# An antibody Fv against a TRASH domain-containing protein

A histidine, able to offer its ring for both packing and hydrogen bonding, ended the chain of the target, a TRASH domain-containing protein from Desulfuromonadales. It shared the site with a proline-containing loop and several aromatic and charged residues. All structures and effects on binding were computed, and none was tested in the laboratory.

Target: MRFLQFLLLFWVFYALVKLLRGSTKRRSPKPEPEKTEAGEEMIQDPQCGTYVPRSLAVELVTDGRTYHFCSEKCRDAFRDSH

Starting design: VH: QVQLQHSGGGLEQPGGSLRISCAASGFTVSNSNMSWVRQAPGKGLQWVSTILASYGNTHYADSVRGRFTVSRDTSKNMVYLQMNSLRVEDTALYYCVKFTLHLDFWGQGTLVTVSS VL: DIQMTQSPATLSVSPGETVTLSCRASQSVQDFLAWYRHKAGQAPMILVSGATTRASGAPARFSGSGYGTEFTLTITSLQSEDFAVYYCLQHLGGRSTFGQGTKVEVK

In silico complex, binder last:
């Protein structure tokens, strides 16, 4: 249940940002960059598509590759379907 | 061996509805990302929709969002695409695809024609 | 959505030639990139998965390279069945996008 709440929170946050940009128009072409706490890039979970900060990502190392996930459930689903 | 068998294609009018189906064998549909891909006459391949292996999360191309619904029935090992509010531009050969990191399997396709 | 741009749109070549096809993504797709050959009247055939891995059953003359946003497919010594349309597909995160295709035709 908790990881589903994380996924929901990320999607709600993303949808909220898109909505605010569409309804609160300043006519500025330069949105403020999303600031991570450590200047950290957001990386996309290859299973569900959610963006997650690298420091919060769950990792899987397989076949000499490192994959990043929003949750252990996405990592496990990826591993089991591949 | 993996097989994907299509059914449910045909002719519809604009604004109509149609459900196309994909029967899978050789694997369980809920263990794979399953996708619908289409090709309109004289056009390239276009991804339409995916239902993910894990929790069955669904994704849609912008051109079909709100009109098409992908679903699956694990007990029958079927994947469905419900197509509502059909438009002429939805006319295409529709493929069901078992999509994994290293392997693809494509059905033979089913034709959907939308015309007056 | 991630846009995939293929180049060139059309390539006129002779059998036996070596060709390189390009695919560019509007944002990183990591290595979640596949290449397909599509001959008229047949289902698309996967040639490369994971950007660089030749698919099972794909002829050895096909090779892929790239990561992130820039990808190439190389076909050495073109055969008659290679005159077809080629697509790249990104499939990162459950959403997928095909490139518009590159047509390889006989000169």
């Amino acid at each position: 249940m908790r990881f589903l709440q994380f996924l929901l929170l990320f999607w709600v946050f993303y949808a909220l940002v898109k909505l605010l940009r569409g309804s609160t128009k300043r006519r500025s072409p330069k949105p403020e960059p999303e600031k991570t706490e450590a200047g950290e890039e957001m990386i996309q979970d290859p299973q569900c598509g959610t963006y997650v900060p690298r420091s919060l990502a769950v990792e899987l190392v397989t076949d000499g590759r490192t994959y990043h996930f929003c949750s252990e459930k996405c990592r496990d689903a990826f591993r089991d379907s591949h | 061996q993996v097989q994907l068998q299509h059914s449910g294609g045909g002719l519809e009018q604009p604004g109509g509805s149609l459900r196309i189906s994909c029967a899978a064998s050789g694997f369980t549909v809920s263990n794979s990302n399953m996708s619908w891909v289409r090709q309109a006459p004289g056009k390239g391949l276009q991804w339409v929709s995916t239902i993910l292996a894990s929790y069955g999360n669904t994704h849609y191309a912008d051109s079909v969002r709100g009109r098409f619904t992908v679903s699956r029935d694990t007990s029958k090992n079927m994947v469905y695409l419900q197509m509502n509010s059909l438009r002429v531009e939805d006319t295409a050969l529709y493929y069901c695809v078992k999509f994994t990191l290293h392997l693809d399997f494509w059905g033979q396709g089913t034709l959907v024609t939308v015309s007056s | 959505d991630i846009q995939m741009t293929q180049s060139p749109a059309t390539l006129s070549v002779s059998p036996g030639e070596t060709v390189t096809l390009s695919c560019r993504a509007s944002q990183s797709v990591q290595d979640f990139l596949a290449w397909y050959r599509h001959k008229a009247g047949q289902a698309p055939m996967i040639l490369v998965s994971g950007a660089t891995t030749r698919a099972s059953g794909a002829p050895a003359r096909f090779s892929g390279s790239g990561y992130g946003t820039e990808f190439t497919l190389t076909i050495t010594s073109l055969q008659s069945e290679d005159f077809a349309v080629y697509y790249c597909l990104q499939h990162l995160g459950g959403r997928s996008t095909f490139g518009q295709g590159t047509k390889v035709e006989v000169k």

Numbering ran sequentially along each chain, without an antibody scheme. Residues marked heavy or light belonged to the binder, and all others to the target.

## Heavy T100S/H102K and light L92I

The first variant changed both CDR3 loops. The starting design had no reliable placement on the target, so the old contacts were unknown. The variant ranked higher and became the best design so far.

Light Ile92 packed against Gln44 and Pro46, heavy Lys102 formed a salt bridge with Asp63, and heavy Ser100 grazed Ser81 and His82. Nonpolar packing and charge pairing were both plausible contributors, but their effects could not be separated.

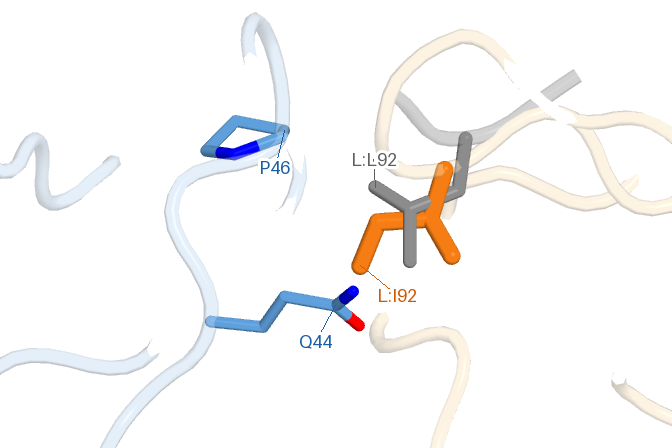
Light L92I beside Gln44 and Pro46, with the old side chain gray, the new one orange and target residues blue. Throughout, dashed lines are the polar contacts of just the one model drawn; the text counts only contacts that most of the models share.

## Heavy N31K

In CDR-H1, heavy Asn31 had only brushed Asp80 and Ser81. The calculation favored lysine, and the change was kept. Contact stayed just as faint and did not explain the gain, although longer-range attraction to Asp80 may have helped.

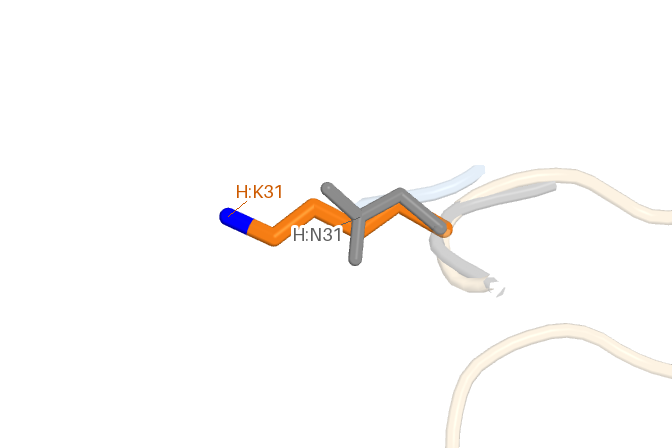
Heavy N31K, with the old binder overlaid on the new pose and no target residue near enough to draw.

## Heavy L52F/S54M

Two CDR-H2 side chains grew: heavy Leu52, which had grazed Gln47, and heavy Ser54, which had rested against Ala77. The variant ranked far lower and was dropped. It had no dependable pose, so crowding by either residue remained a guess.

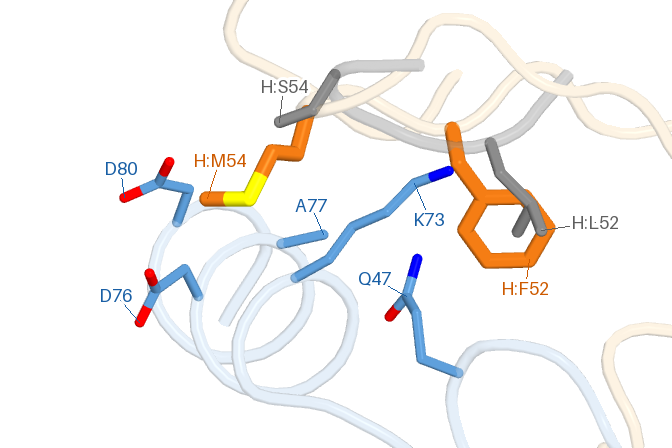
Heavy L52F/S54M overlaid on the earlier pose, near Gln47, Ala77 and Asp80.

## Heavy L101F/K102T

In CDR-H3, heavy Leu101 had packed against His82, while heavy Lys102 had no stable contact in the best design so far. Their joint replacement was disfavored and set aside. Heavy Phe101 still met His82 and heavy Thr102 found no lasting partner, leaving the decline unexplained.

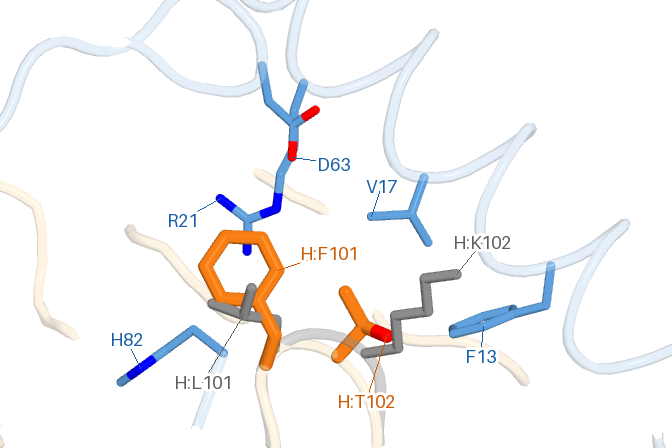
Heavy L101F/K102T near Phe13, Val17, Arg21, Asp63 and His82, with the old binder overlaid on the new pose.

## Light F32T

Light Phe32 in CDR-L1 had nestled against Pro46, Tyr67 and Phe78. Threonine was predicted to diminish binding greatly, so phenylalanine stayed. The variant could not be placed reliably, probably because a small polar side chain could not cover this cluster of rings.

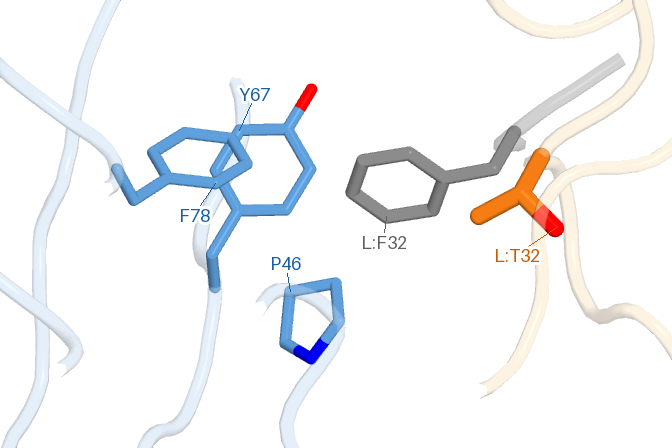
Light F32T overlaid on the earlier pose, beside Pro46, Tyr67 and Phe78.

## Heavy Y55G/K102H and light I92L

Heavy Tyr55 in CDR-H2 had leaned on Lys73, heavy Lys102 had lacked a steady partner, and light Ile92 had met Gln44 and Pro46. Strongly disfavored, the variant was discarded. No convincing pose emerged. Two changes restored starting residues, perhaps undoing the first gain.

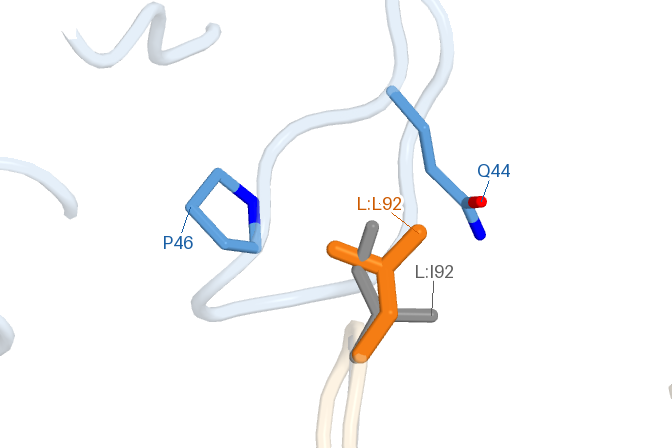
Light I92L beside Gln44 and Pro46.

## Light F32G/G93N

Light Phe32 had covered Pro46, Tyr67 and Phe78, and light Gly93 in CDR-L3 had made a backbone-to-backbone hydrogen bond with Pro46. The variant ranked far lower and was not kept. Its placement became uncertain. Losing the aromatic ring could have sufficed, as light F32T suggested, so the asparagine's effect was unknown.

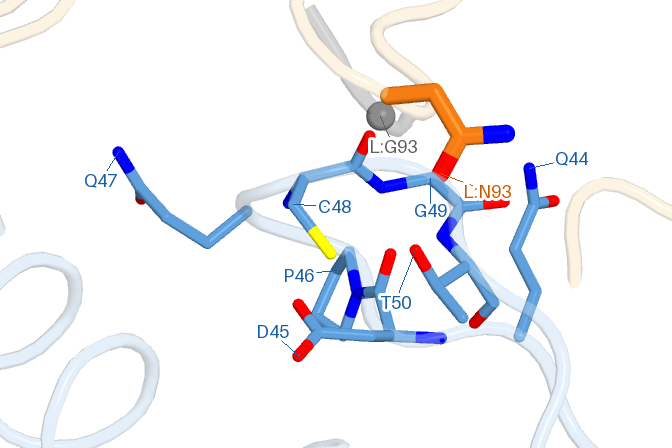
Light G93N overlaid on the earlier pose, along the target stretch from Gln44 to Thr50.

## Heavy Y55G/F99I

Two aromatic residues were replaced: heavy Tyr55, against Lys73, and heavy Phe99 of CDR-H3, in marginal contact with Ser81. The pair was predicted to boost binding and was carried forward.

Neither new residue touched the target consistently. However, heavy Lys31 gained a backbone-to-backbone hydrogen bond with Ser81, and heavy Ser100 packed against His82. Removing bulk may have let the neighboring loops settle onto the target's C-terminus.

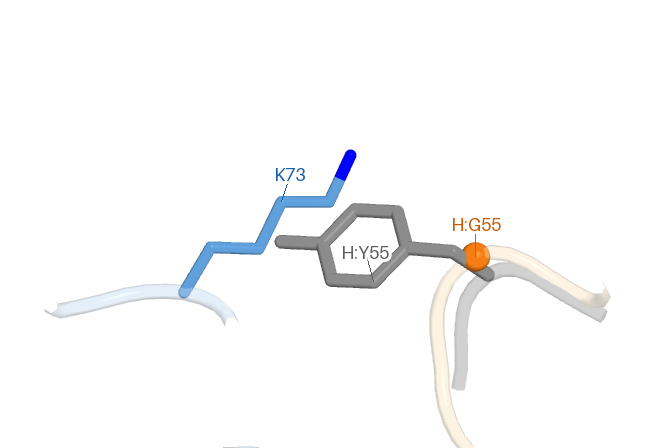
Heavy Y55G beside Lys73.

## Heavy K102R and light D31E/A51G

Heavy Lys102 had by now regained its salt bridge with Asp63. Light Asp31 had packed against Arg65 and Tyr67, forming a salt bridge and a hydrogen bond respectively, while light Ala51 in CDR-L2 had no regular partner. The ranking was essentially unchanged, and the changes were not adopted.

Both charge-preserving replacements kept those contacts, and light Gly51 remained unengaged. Heavy Arg102 added a hydrogen bond to the His82 backbone and heavy Asn33 one to Ser81, but light Thr52 lost its bond to Arg65. Gains and losses may have canceled.

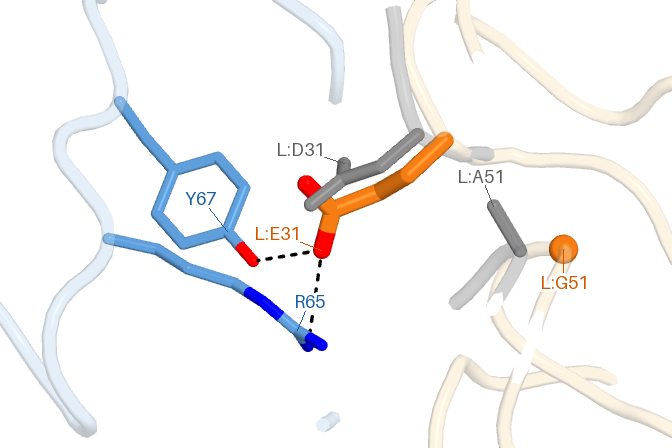
Light D31E/A51G near Arg65 and Tyr67.

## Heavy L52I

Heavy Leu52 had lightly touched Gln47 and Cys48. Its isomer ranked lower, and leucine remained. Heavy Ile52 brushed only Gln47, and hydrogen bonds vanished between heavy Lys31 and Ser81 and between heavy Asn33 and Gln47. Branching nearer the backbone may have shifted the adjacent CDR-H1.

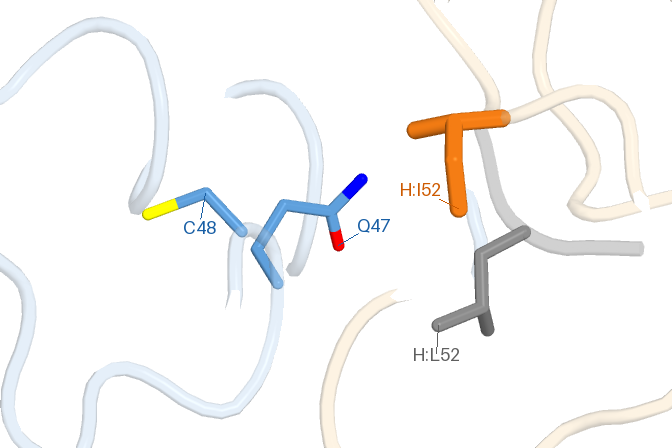
Heavy L52I beside Gln47 and Cys48.

## Heavy K102T and light I92L

Heavy Lys102 had paired with Asp63, and light Ile92 had rested on Gln44 and Pro46. The calculation strongly disfavored the variant, which was dropped. Like the earlier designs with light Leu92, it lacked a reliable pose. This suggested that isoleucine's shape mattered, although the lost charge could also have contributed.

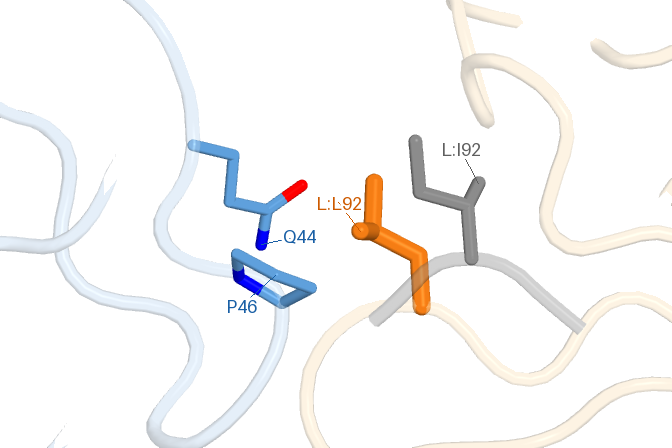
Light I92L next to Gln44 and Pro46.

## Heavy S32D/L52R/L101F

Each heavy CDR received a change. Heavy Ser32 had skimmed Ser81, heavy Leu52 had skimmed Gln47 and Cys48, and heavy Leu101 had sat against Tyr67, Phe78 and His82. The variant ranked far lower and was abandoned. Without a trustworthy pose, the possible costs of new charges and added bulk could not be distinguished.

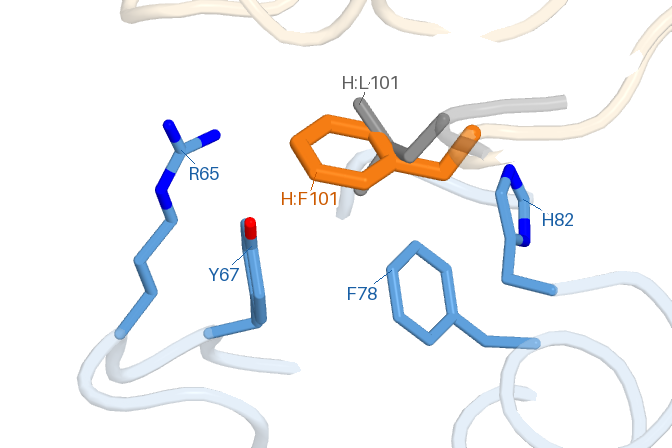
Heavy L101F overlaid on the earlier pose, among Arg65, Tyr67, Phe78 and His82.

## Light I92E

Glutamate replaced light Ile92, which had packed against Gln44 and Pro46. This change was predicted to diminish binding sharply and was rejected. No dependable pose remained, plausibly because a carboxylate would have to shed water against proline without a compensating charge.

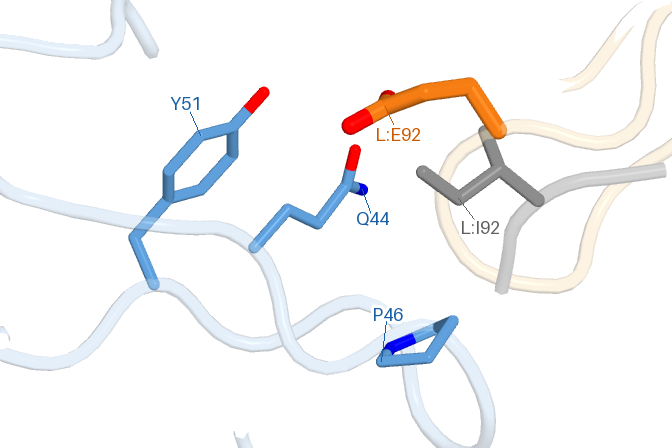
Light I92E overlaid on the earlier pose, near Gln44, Pro46 and Tyr51.

## Heavy L101F and light Q30Y

Heavy Leu101 had contacted Tyr67, Phe78 and His82, and light Gln30 in CDR-L1 had hydrogen-bonded to the Gln44 backbone. The variant ranked far below the best design so far and was discarded.

Light Tyr30 kept that bond and packed against Ile43 and Gln44. Heavy Phe101 traded Phe78 for Arg65, while light Asp31 lost its packing with Tyr67 and heavy Ser54 with Ala77. The larger rings may have made their contacts at the expense of the overall fit.

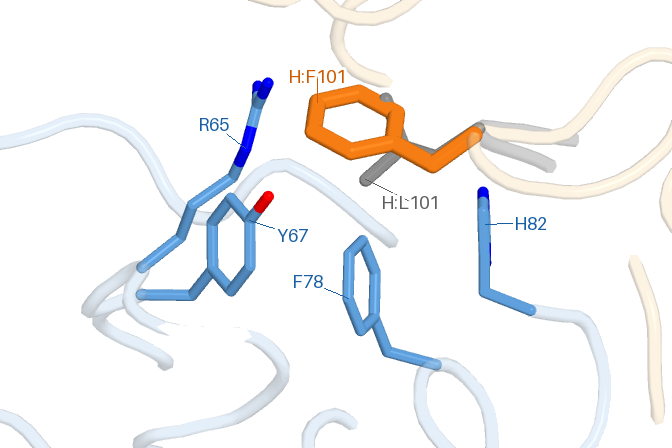
Heavy L101F among Arg65, Tyr67, Phe78 and His82.

## Heavy S54G and light Q30I/S96G

Heavy Ser54 had met Ala77, light Gln30 had bonded to the Gln44 backbone, and light Ser96 in CDR-L3 had no persistent contact. The combination was disfavored and left behind. None of the new residues engaged the target steadily, so lost packing or the lost hydrogen bond could have explained the decline.

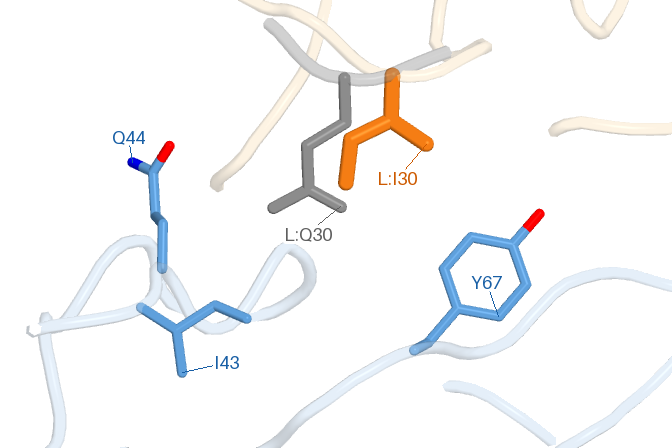
Light Q30I near Ile43, Gln44 and Tyr67.

## Heavy S30R/S54W

Heavy Ser30 in CDR-H1 had no stable partner, and heavy Ser54 had lain against Ala77. The variant ranked higher and became the best design so far.

Heavy Trp54 packed against Ala77 and Asp80 and hydrogen-bonded to the latter, while heavy Asn33 gained a bond to Ser81. An indole, with its broad face and NH donor, seemed suited to this partly polar helix. Heavy Arg30 made no lasting contact, but an electrostatic contribution could not be excluded.

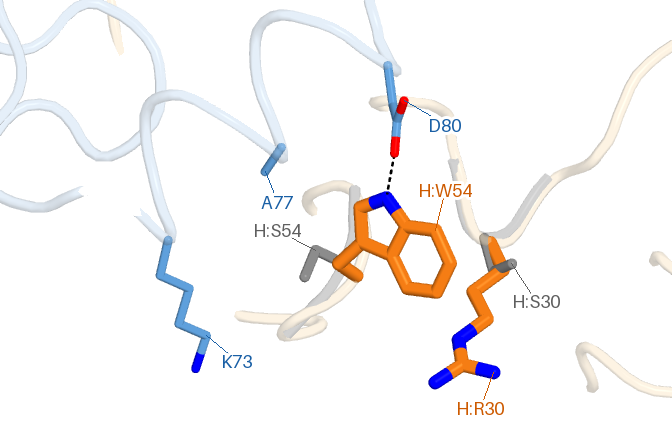
Heavy S30R/S54W near Lys73, Ala77 and Asp80.

## Heavy A53G/K102T

Heavy Ala53 in CDR-H2 had grazed Gln47, Ala77 and Ser81, while heavy Lys102 had paired with Asp63 and packed against His82. The changes were predicted to diminish binding and were not retained.

Heavy Gly53 brushed only Gln47, and heavy Thr102 made only a hydrogen bond to the His82 backbone. Heavy Lys31 and heavy Asn33 both lost their bonds to Ser81. A looser loop, the missing salt bridge or both may have been responsible.

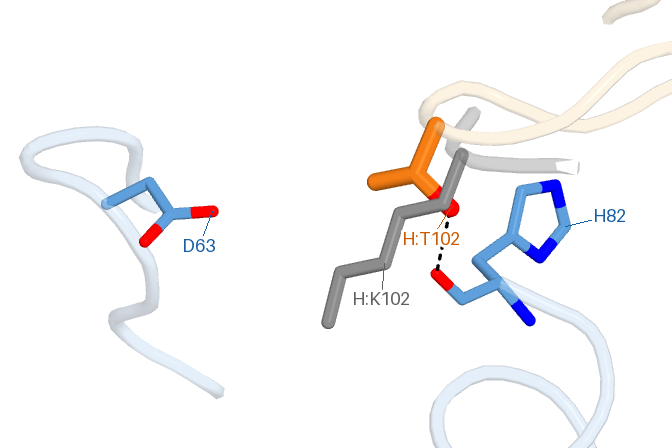
Heavy K102T beside Asp63 and His82.

## The final design and the target's preferences

The overall best carried heavy S30R/N31K/S54W/Y55G/F99I/T100S/H102K and light L92I. It ranked far higher than the start, and its interface was modeled with confidence.

Final design: VH: QVQLQHSGGGLEQPGGSLRISCAASGFTVRKSNMSWVRQAPGKGLQWVSTILAWGGNTHYADSVRGRFTVSRDTSKNMVYLQMNSLRVEDTALYYCVKISLKLDFWGQGTLVTVSS VL: DIQMTQSPATLSVSPGETVTLSCRASQSVQDFLAWYRHKAGQAPMILVSGATTRASGAPARFSGSGYGTEFTLTITSLQSEDFAVYYCLQHIGGRSTFGQGTKVEVK

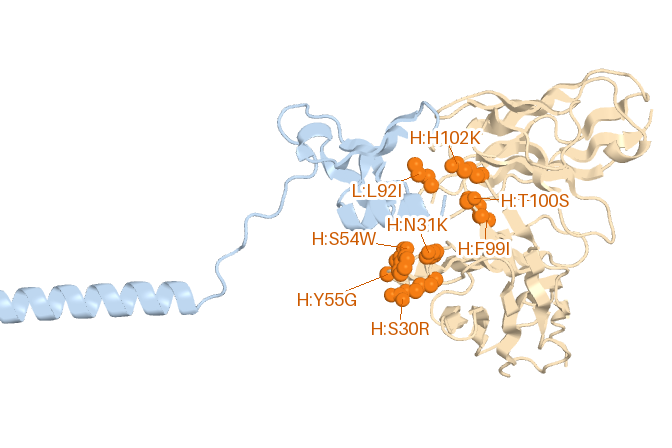
The final complex, with the target pale blue, the binder pale orange and side chains that differ from the start as orange spheres.

The predictions favored nonpolar cover around Pro46, Tyr67 and Phe78: an aromatic ring at light 32, isoleucine at light 92 and leucine at heavy 101. Complementary charges flanked this patch, with an acid at light 31 facing Arg65 and lysine or arginine at heavy 102 facing Asp63, although the latter bridge came and went.

Hydrogen bonds tied light Gln27 to Tyr51, light Gln30 to Gln44 and light Gly93 to Pro46. Around the terminal helix, the favored arrangement placed heavy Trp54 on Ala77 and Asp80, heavy Ser100 on His82, heavy Asn33 between Gln47 and Ser81, and the heavy Lys31 backbone on Ser81. It also accommodated reduced bulk at heavy 55 and heavy 99.

The calculation disfavored a small residue at light 32, glutamate at light 92 and even isoleucine at heavy 52. Every variant introducing light Leu92, heavy Phe101 or heavy Thr102 also ranked lower, though always in company with other changes.